Researcher: The target is a DUF177 domain-containing protein from a Flavobacteriales bacterium, and the stretch used here may be only one domain of it.
Target sequence: MEEFNIKIKGVADGKHYHSFVIDDSFFNDYNNSEIKNANILASVTLEKKLDRLSLFVNLDGKVNNMLCDICAEKISLDINSKNRIQIHDDENNFQNKDEEVLCINPSEKEINIKHLLFEFVNLALPTKRQHKINADGTSNCNQEMLDLISKYTNPTKNMSDPRWDKLKTIK
Starting binder, an 81-residue minibinder: MDIYKLFEEALEAFENAEPDSSIRKRLKKKYRKDFKKRFEENMQLLRKFSEAGDEELYKKAEKQMRQLMKRFASVFAPPPQ

Structure prediction before any mutation:
């Protein structure tokens, strides 16, 4: 997409600021994405310092209409992250541990960062998505649901259920 | 739908994907660590709600499993054309 392009050739030393919106339409290109609804501001700074190019990506916003991994009720999650990437055209920099690197073709004048932004959104989300846990240790999950889950999580024996077997097959 | 088959397909796609950037390596590492544990937890929950006969809870747990599968699959999403 031309929409998420950043010029990288012929840029002056210093910082160059870009802003992108990650909204619902952003995810239309990602058929299997769990994330479908979002409003995230991506503040991207391209910094040229001598011969080095760095990209600073700040995400600030929300992802909506996801399911809590604990209670299955809908949740919204805050996105707040900062990531730094070096831009390189040298395969040897693939060996620089502790640095995140975006390798580019040396002839490229621009980079499209849409997929990078998609990756950073997924990195910013916790792998277990759940309602907030308050300072006193209580959960913002539906308490009736938590009580039901707690009631059923420690059975000594289980019996087979035909509906369960159906889930193992394609209907 | 066969949830076990969907899980096996997602896991195979994950294992066969070659990371093409340091960011994608970090994504793969992050999600691999947690994916099997999360899948096993959700399968146990589905079984327990099914045994209790609570159809509403069962449907919610099934949605969670489908969401987990989508979450895992998104790590393998190819770059847009």
């Amino acid at each position: 997409m031309e929409e998420f392009n950043i010029k990288i050739k012929g840029v002056a030393d210093g910082k160059h600021y870009h802003s992108f919106v990650i909204d619902d339409s952003f995810f239309n290109d990602y058929n299997n994405s769990e994330i479908k609804n979002a409003n995230i501001l991506a503040s991207v700074t391209l910094e040229k310092k001598l011969d080095r190019l760095s990209l600073f990506v700040n995400l600030d916003g929300k992802v909506n209409n996801m399911l809590c991994d604990i209670c299955a009720e809908k949740i919204s999650l805050d996105i707040n992250s900062k990531n730094r990437i070096q831009i390189h055209d040298d395969e040897n920099n693939f060996q620089n541990k502790d640095e995140e690197v975006l390798c580019i073709n040396p002839s490229e004048k621009e980079i499209n960062i849409k997929h990078l932004l998609f990756e950073f959104v997924n990195l910013a989300l916790p792998t277990k998505r759940q309602h907030k846990i308050n300072a006193d240790g209580t959960s913002n999950c539906n308490q009736e649901m938590l009580d039901l889950i707690s009631k059923y999580t420690n059975p000594t024996k289980n019996m087979s259920d035909p509906r369960w077997d159906k889930l193992k097959t394609i209907k | 739908m066969d949830i076990y088959k969907l899980f096996e397909e997602a896991l195979e796609a994950f294992e066969n994907a070659e990371p093409d950037s340091s960011i994608r390596k970090r994504l793969k590492k992050k999600y691999r660590k947690d994916f099997k544990k999360r899948f096993e937890e959700n399968m146990q929950l589905l079984r327990k709600f099914s045994e209790a006969g609570d159809e509403e809870l069962y449907k919610k747990a099934e949605k969670q499993m489908r969401q987990l599968m989508k979450r895992f699959a998104s790590v393998f999403a190819p770059p847009p054309q």
What does the site look like?

Modeller: It is a mixed surface. Acidic residues (E34, D69, E100, E119) lie among basic ones (K128, R129) and greasy or aromatic ones (L67, L123, M145, L148, Y152). The starting binder covers it mostly with its second and third helices, plus a loop at the C-terminal end. Structures and outcomes alike are computed, not measured: each mutation's effect comes from comparing the interface scores a structure prediction model gives before and after. Whether any of these designs really binds is unknown.

Researcher: Then the starting design is the first template. Round one combines L27Q, E55D and R71Q. In helix 2, L27 packs against the target's E119, N122 and L123. In helix 3, E55 has no steady target contact, while R71 forms salt bridges with the target's E34 and D69 and hydrogen-bonds to the backbone of its T127. Quick sanity check: gain, loss, or wash?

Modeller: A predicted loss, so the template stays. Q27 keeps only L123, and Q71 keeps only its packing on E34. D55 still touches nothing steadily. A likely contributor is charge: glutamine is neutral and cannot replace arginine's salt bridges. The three mutations aren't separated, though.

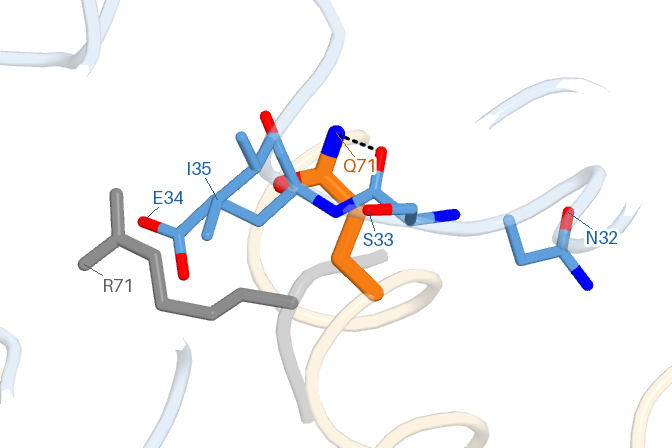
R71Q near the target's N32, S33, E34 and I35, with the old side chain in gray, the new one in orange and the target's residues in blue. In every panel, a dashed line is a polar contact in that particular model; the text goes by what most predictions agree on, which may be fewer bonds.

Researcher: Next, L27A, F49Y and K70E. L27 is as before, F49 in helix 2 packs on the target's Y152, and K70 in helix 3 only grazes N32 and E34. Where does this variant stand relative to the template in terms of binding the target?

Modeller: Level with it, by prediction, and not carried forward. A27 has little more than a light touch on L123, Y49 still packs on Y152, and E70 remains at the fringe. Tyrosine is aromatic like phenylalanine, which may be why the Y152 contact survives. Elsewhere, the binder's D54 gains a hydrogen bond to Y152 while its Y31 loses one to R129.

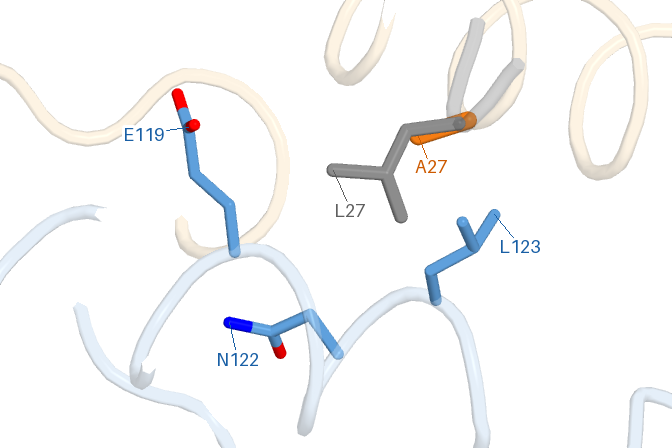
L27A beside the target's E119, N122 and L123.

Researcher: Imagine a version that differs from the template only by I23T, L27F and K63V. I23, in helix 2, packs on the target's I85, E100, E119 and F120. L27 is unchanged from the start, and K63 in helix 3 packs on L67. How would its affinity compare?

Modeller: Lower than the template's, as predicted, so the template stands. T23 gains a hydrogen bond to E119 but loses I85 and E100. F27 holds only L123, and V63 loses its steady contact. Valine is shorter than lysine, which probably explains the lost reach to L67. The round can't say which mutation costs most.

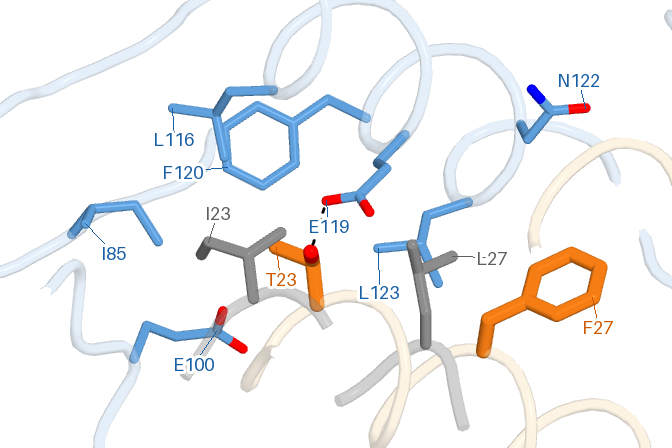
I23T and L27F among target residues including I85, E100, E119, F120 and L123.

Researcher: A single mutation now, R38Q. In helix 2, R38 forms a salt bridge with the target's D69 but also sits close to K128, which carries the same charge. True or false: R38Q makes the binder a weaker binder of the target?

Modeller: False; it is predicted to become a stronger one, and R38Q joins the template. Q38 hydrogen-bonds to the backbone of T127 and packs on K128. The D69 salt bridge is gone, but so is the repulsion from K128, which plausibly tips the balance. With nothing else changed, the predicted gain belongs to this mutation.

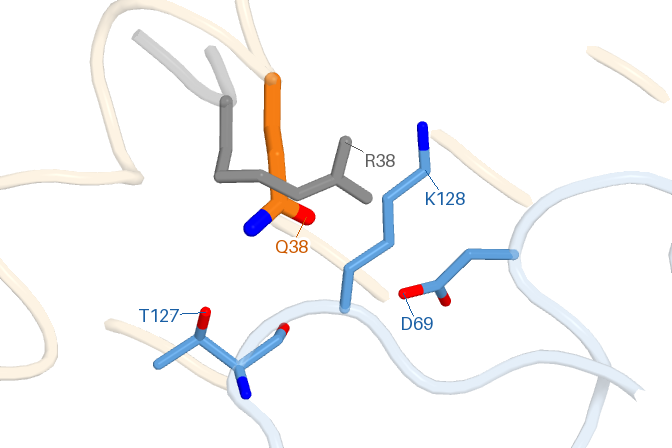
R38Q between the target's D69, T127 and K128.

Researcher: If Q67E and P79R were made, would binding to the target suffer? Q67 in helix 3 packs on the target's E34 and L67, and P79 in the C-terminal loop packs on H115.

Modeller: Yes, the model expects it to suffer, and the template is kept. E67 keeps L67 but loses E34, probably because two negative charges repel. R79 stays on H115 and even adds a salt bridge with E119, yet the pair still ranks worse.

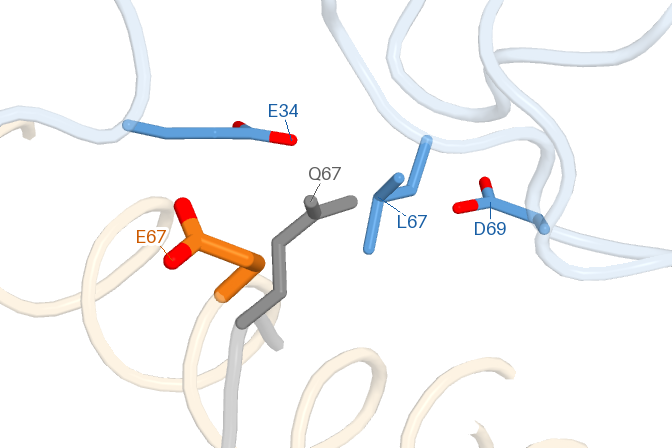
Q67E near the target's E34, L67 and D69.

Researcher: Quick sanity check on K30W, Q38E, F49Y and Q64N together. K30 in helix 2 hydrogen-bonds to the backbone of the target's L123 and L125. Q38 and F49 hold T127 and K128, and Y152, respectively. Q64 in helix 3 hydrogen-bonds to the backbone of C68, D69 and I70.

Modeller: A large predicted loss, and none of it is carried forward. The model can't place this variant reliably, so there are no new contacts to read. One suspect is size, since tryptophan is far bulkier than lysine and lacks its charge, but four mutations came together and none can be singled out.

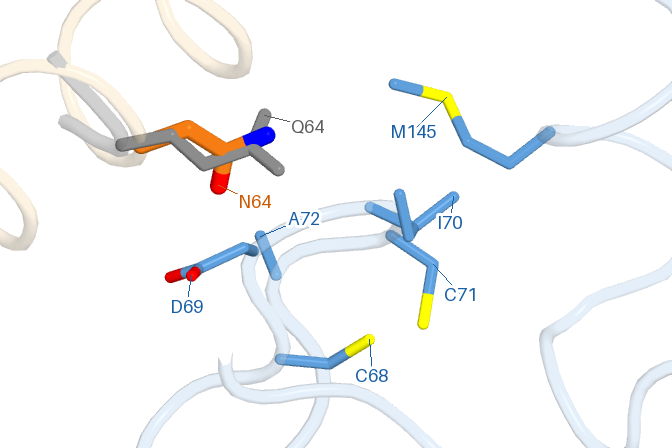
Q64N, with the variant laid onto the earlier design's pose, near the target's C68, D69, I70 and A72.

Researcher: And E8F, R32N, L57D and R71F? E8 in helix 1 has no steady target contact, and R32 in helix 2 only brushes I170 and K171. L57 in helix 3 packs on the target's M145 and L148, and R71 still has its salt bridges to E34 and D69. Where does that variant stand relative to the template?

Modeller: Far behind it in the predictions, so the template is unchanged. Again the placement is too uncertain to give contacts. L57D would put a charge against two greasy target residues, a plausible problem, though the round doesn't isolate it from the other three mutations.

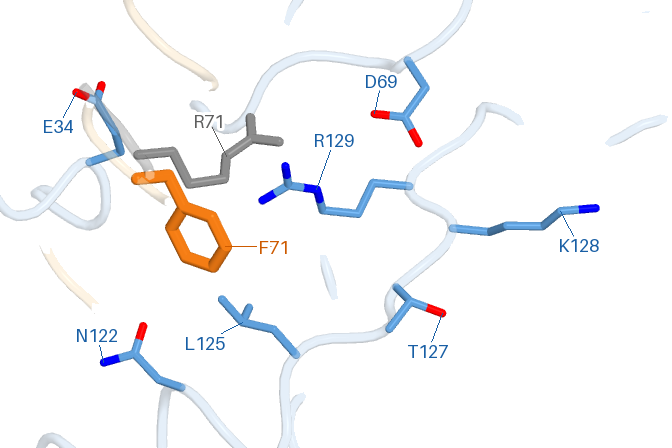
R71F near the target's E34, D69, T127 and R129.

Researcher: Imagine the template changed only by I23V and P79E. I23 now reaches the target's L116 as well as I85, E100, E119 and F120, and P79 packs on H115. How would its affinity compare?

Modeller: Lower, according to the model, and the template stays put. V23 keeps E119 and F120 but loses I85, E100 and L116, as might be expected of a smaller side chain. E79 still packs on H115, so the contacts there don't show whether it contributes.

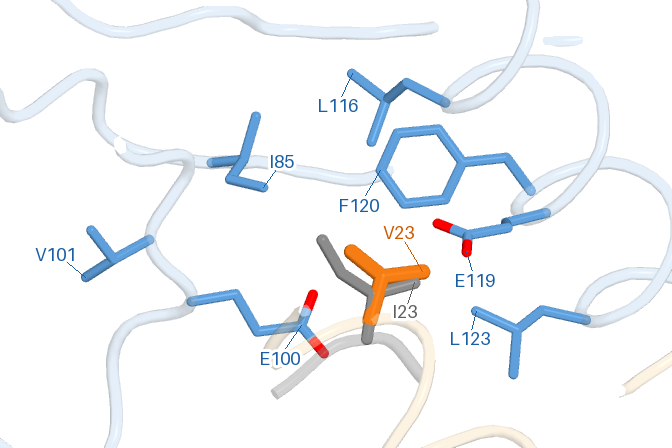
I23V among target residues including I85, E100, L116, E119 and F120.

Researcher: True or false: D20V with Q64I makes the binder a weaker binder of the target? D20, in the loop before helix 2, has no steady target contact, and Q64 has its hydrogen bonds to the backbone of C68, D69 and I70, plus packing on A72.

Modeller: False; predicted binding barely shifts. The pair is not carried forward. V20 still touches nothing steadily. I64 loses the hydrogen bonds but packs on D69 and A72, and greasy contact with the alanine may make up for the lost polar ones.

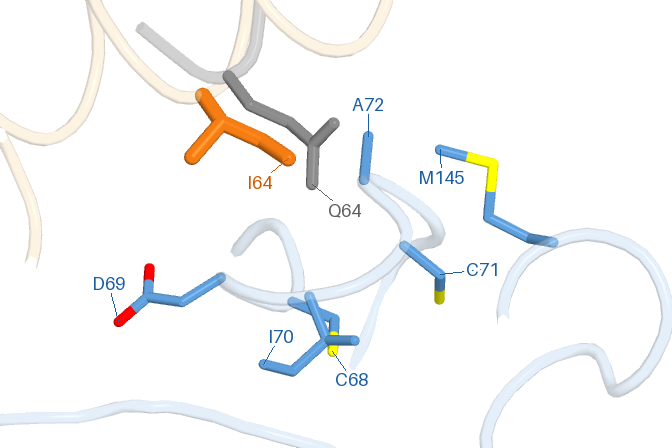
Q64I near the target's C68, D69, I70 and A72.

Researcher: If L27M, K48E and F49L were made, would binding to the target suffer? L27 packs on the target's E119, N122 and L123. K48 in helix 2 packs on Y152 and T156 and hydrogen-bonds to T156, while F49 packs on Y152.

Modeller: Yes, a weaker binder is predicted, and the template holds. M27 loses E119, and E48 trades T156 for a salt bridge with K157. L49 loses Y152 altogether, perhaps because leucine has no aromatic ring to set against the tyrosine. The blame can't be divided among the three.

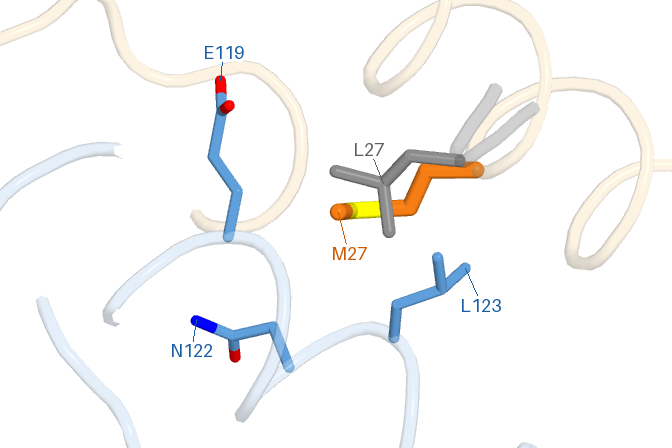
L27M beside the target's E119, N122 and L123.

Researcher: Quick sanity check on R32K, K36S, Q64I and Q67N: gain, loss, or wash? R32 barely meets I170 and K171, K36 in helix 2 has no steady contact, Q64 has its backbone hydrogen bonds, and Q67 packs on the target's E34 and L67.

Modeller: A predicted gain, and all four enter the template. K32 hydrogen-bonds to the backbone of I170, S36 packs on L167, and I64 packs on D69, I70 and A72. N67 keeps both old contacts and adds a hydrogen bond to E34. That neutral, polar side chain probably suits the acidic neighbour, but the credit is shared.

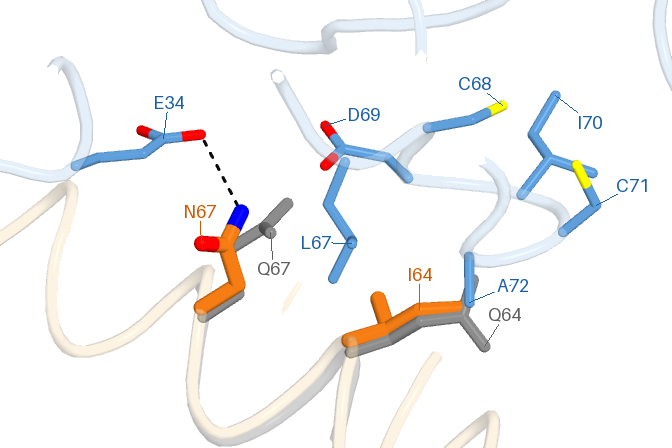
Q64I and Q67N near target residues including E34, L67, D69, I70 and A72.

Researcher: Where does a variant with I23K, R24A and K48L stand relative to this new template? I23 packs on the target's I85, E100, E119 and F120. R24, also in helix 2, has a salt bridge with E119 and a hydrogen bond to H115, and K48 packs on Y152.

Modeller: Ahead of it, the model predicts, so these three are kept too. K23 hydrogen-bonds to N83, its backbone bonds to E100, and it packs on L123. A24 scarcely touches the target, while L48 still packs on Y152. The lysine's polar end may repay the greasy contacts lost at 23. D20 now packs on H115, and its backbone bonds to E119, although its own negative charge sits close to that acid.

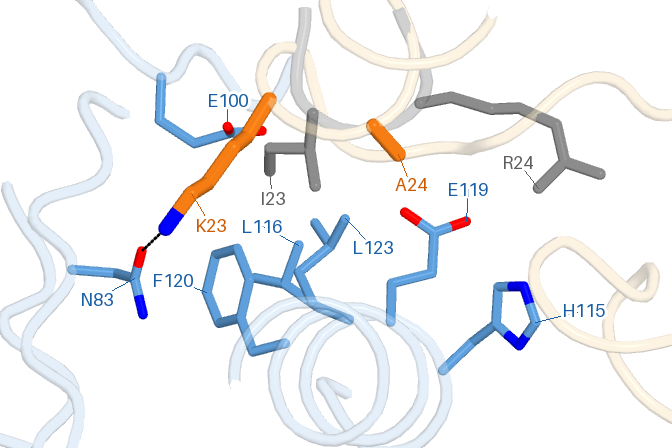
I23K and R24A near target residues including N83, E100, H115, E119 and L123.

Researcher: Imagine the template altered only by Q38M, R71M and V75E. Q38 hydrogen-bonds to the backbone of the target's T127, R71 has its salt bridges to E34 and D69, and V75, in the loop after helix 3, packs on N122. How would its affinity compare?

Modeller: Much lower, by prediction, and the template is untouched. No dependable placement emerges, so the new contacts are unknown. Methionine is uncharged and can't form R71's salt bridges, a reasonable suspicion but not an isolated cause.

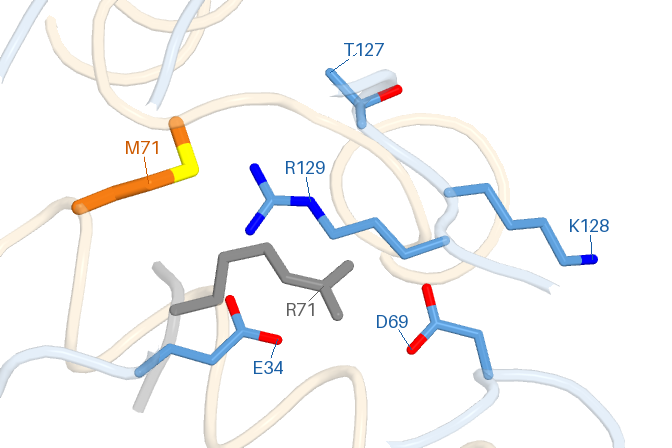
R71M, with the variant laid onto the earlier design's pose, near the target's E34, D69, T127 and R129.

Researcher: True or false: R26V, Q38E, F39L and R47P together make a weaker binder? All four sit in helix 2. R26 hydrogen-bonds to the backbone of the target's K97 and packs on D98. Q38 holds T127 and K128, F39 packs on W164, and R47 hardly meets M159.

Modeller: True; it is predicted to become much weaker, and the template remains. V26 and P47 have no steady contact, and L39 packs on W164 and L167. E38 forms a salt bridge with K128 but sits close to D69, where like charges probably work against it. The binder's S21 and S22 also lose backbone hydrogen bonds to E119 and E100. No single mutation can be blamed.

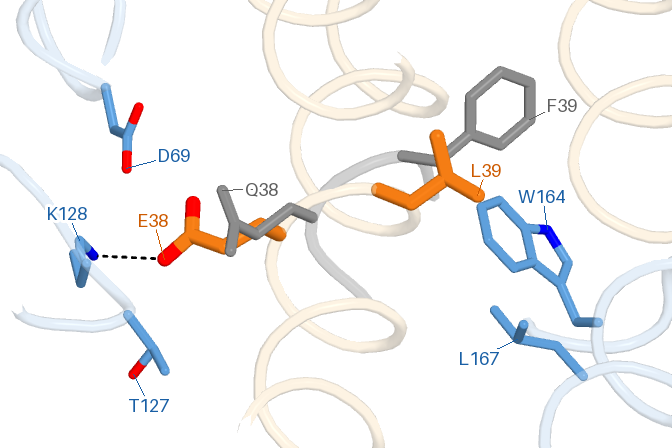
Q38E and F39L near the target's D69, K128, W164 and L167.

Researcher: If D20V and S74T were made, would binding to the target suffer? D20 packs on H115 and bonds through its backbone to E119, with its negative charge near that acid. S74, at the end of helix 3, packs on the target's N32 and hydrogen-bonds to its backbone.

Modeller: No, binding is predicted to improve, and both mutations join the template. V20 keeps the H115 packing and the backbone bond to E119 without the matching charge, a plausible source of the gain. T74 still packs on N32 but loses its hydrogen bond. The two effects aren't separated.

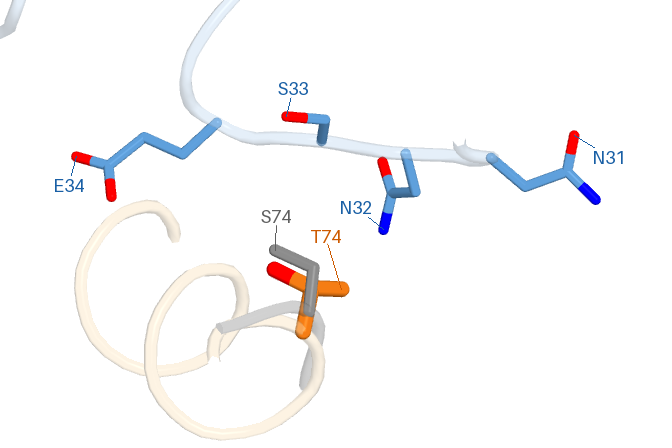
S74T near the target's N31, N32, S33 and E34.

Researcher: Quick sanity check on A24V with P79I: gain, loss, or wash? A24 barely reaches the target's E119 and L123, and P79 packs on H115.

Modeller: A loss, on the model's reckoning, and the template is retained. V24 packs on E119 and I79 stays on H115, so the mutated positions don't explain it. The damage shows nearby, where the binder's S22 loses its contacts with E100 and Y31 loses L123. Valine's extra bulk may disturb that end of the helix.

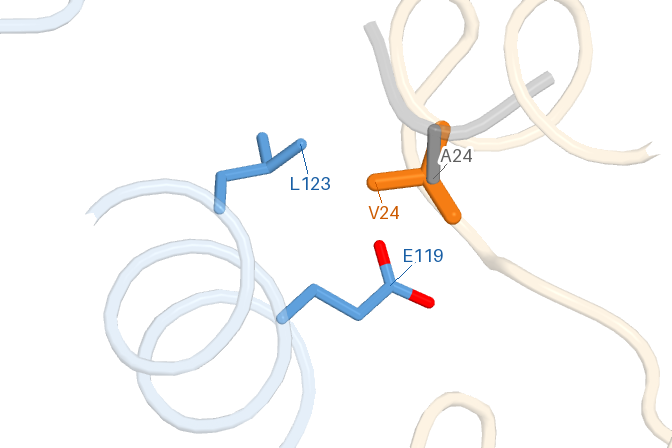
A24V near the target's E119 and L123.

Researcher: Where does N42G alone stand relative to the template? N42 is in helix 2 and only grazes the target's D69.

Modeller: Far behind, in the model's estimate, so it is not adopted. G42 has no steady contact, and the whole pose shifts: V20 loses H115 and E119, while K23 moves onto E100, L116 and E119. So slight a contact can't explain so large a drop. Glycine has no side chain and is very flexible, so a loosened helix is a fair guess.

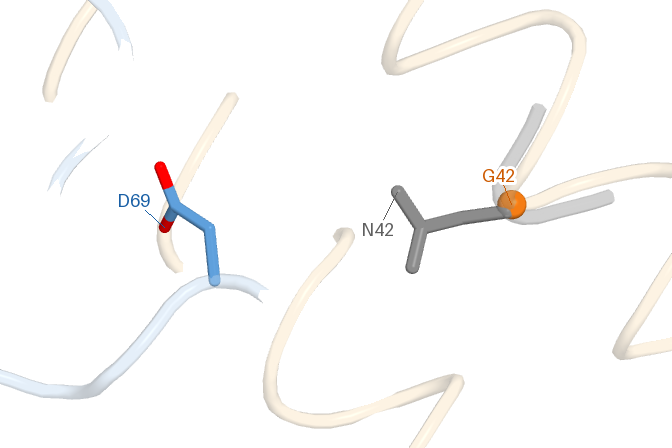
N42G near the target's D69.

Researcher: Which design ranks best overall, then?

Modeller: The template that includes D20V and S74T. It is predicted to be far better than the starting design, with a confident interface. It carries D20V, I23K, R24A, R32K, K36S, R38Q, K48L, Q64I, Q67N and S74T.
Final binder: MDIYKLFEEALEAFENAEPVSSKAKRLKKKYKKDFSKQFEENMQLLRLFSEAGDEELYKKAEKIMRNLMKRFATVFAPPPQ

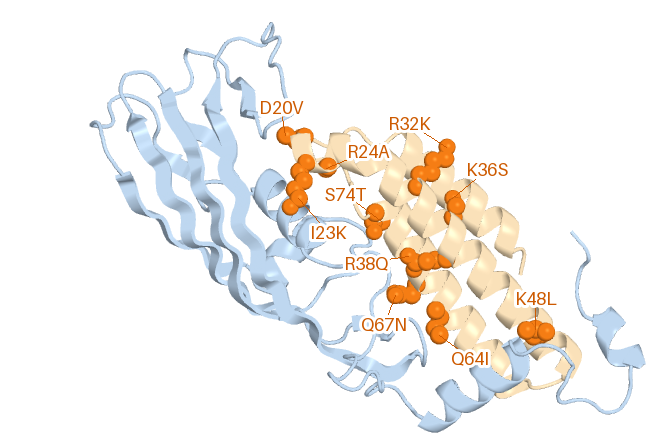
The whole final complex, with the target in pale blue, the binder in pale orange and the side chains that differ from the start as orange spheres.

Researcher: So what does this target want from a binder?

Modeller: The clearest lessons come from the two mutations tested alone. At 38, between the target's D69 and K128, the predictions favor neutral, polar glutamine over arginine; glutamate and methionine appear only in combinations that fare far worse. At 42, they favor keeping asparagine and avoiding glycine.

The rest is less certain, because mutations came together. At 71, arginine answers the target's E34 and D69, and every round that replaces it ranks worse. At 67, also facing E34, asparagine looks suitable and glutamate doesn't. Near E119 and H115, uncharged valine at 20 and small alanine at 24 appear in the best design. Lysine at 23 reaches N83, whereas threonine and valine there belong to losing rounds.

Against Y152, the predictions favor leucine at 48 and an aromatic residue at 49. Leucine at 57 suits M145 and L148, and isoleucine at 64 is tolerated or better beside A72. Leucine at 27 and proline at 79 are best left alone, since no replacement tried at either comes with a predicted gain. Above all, avoid placing negative charge beside the target's acids, or giving up a salt bridge without something in return.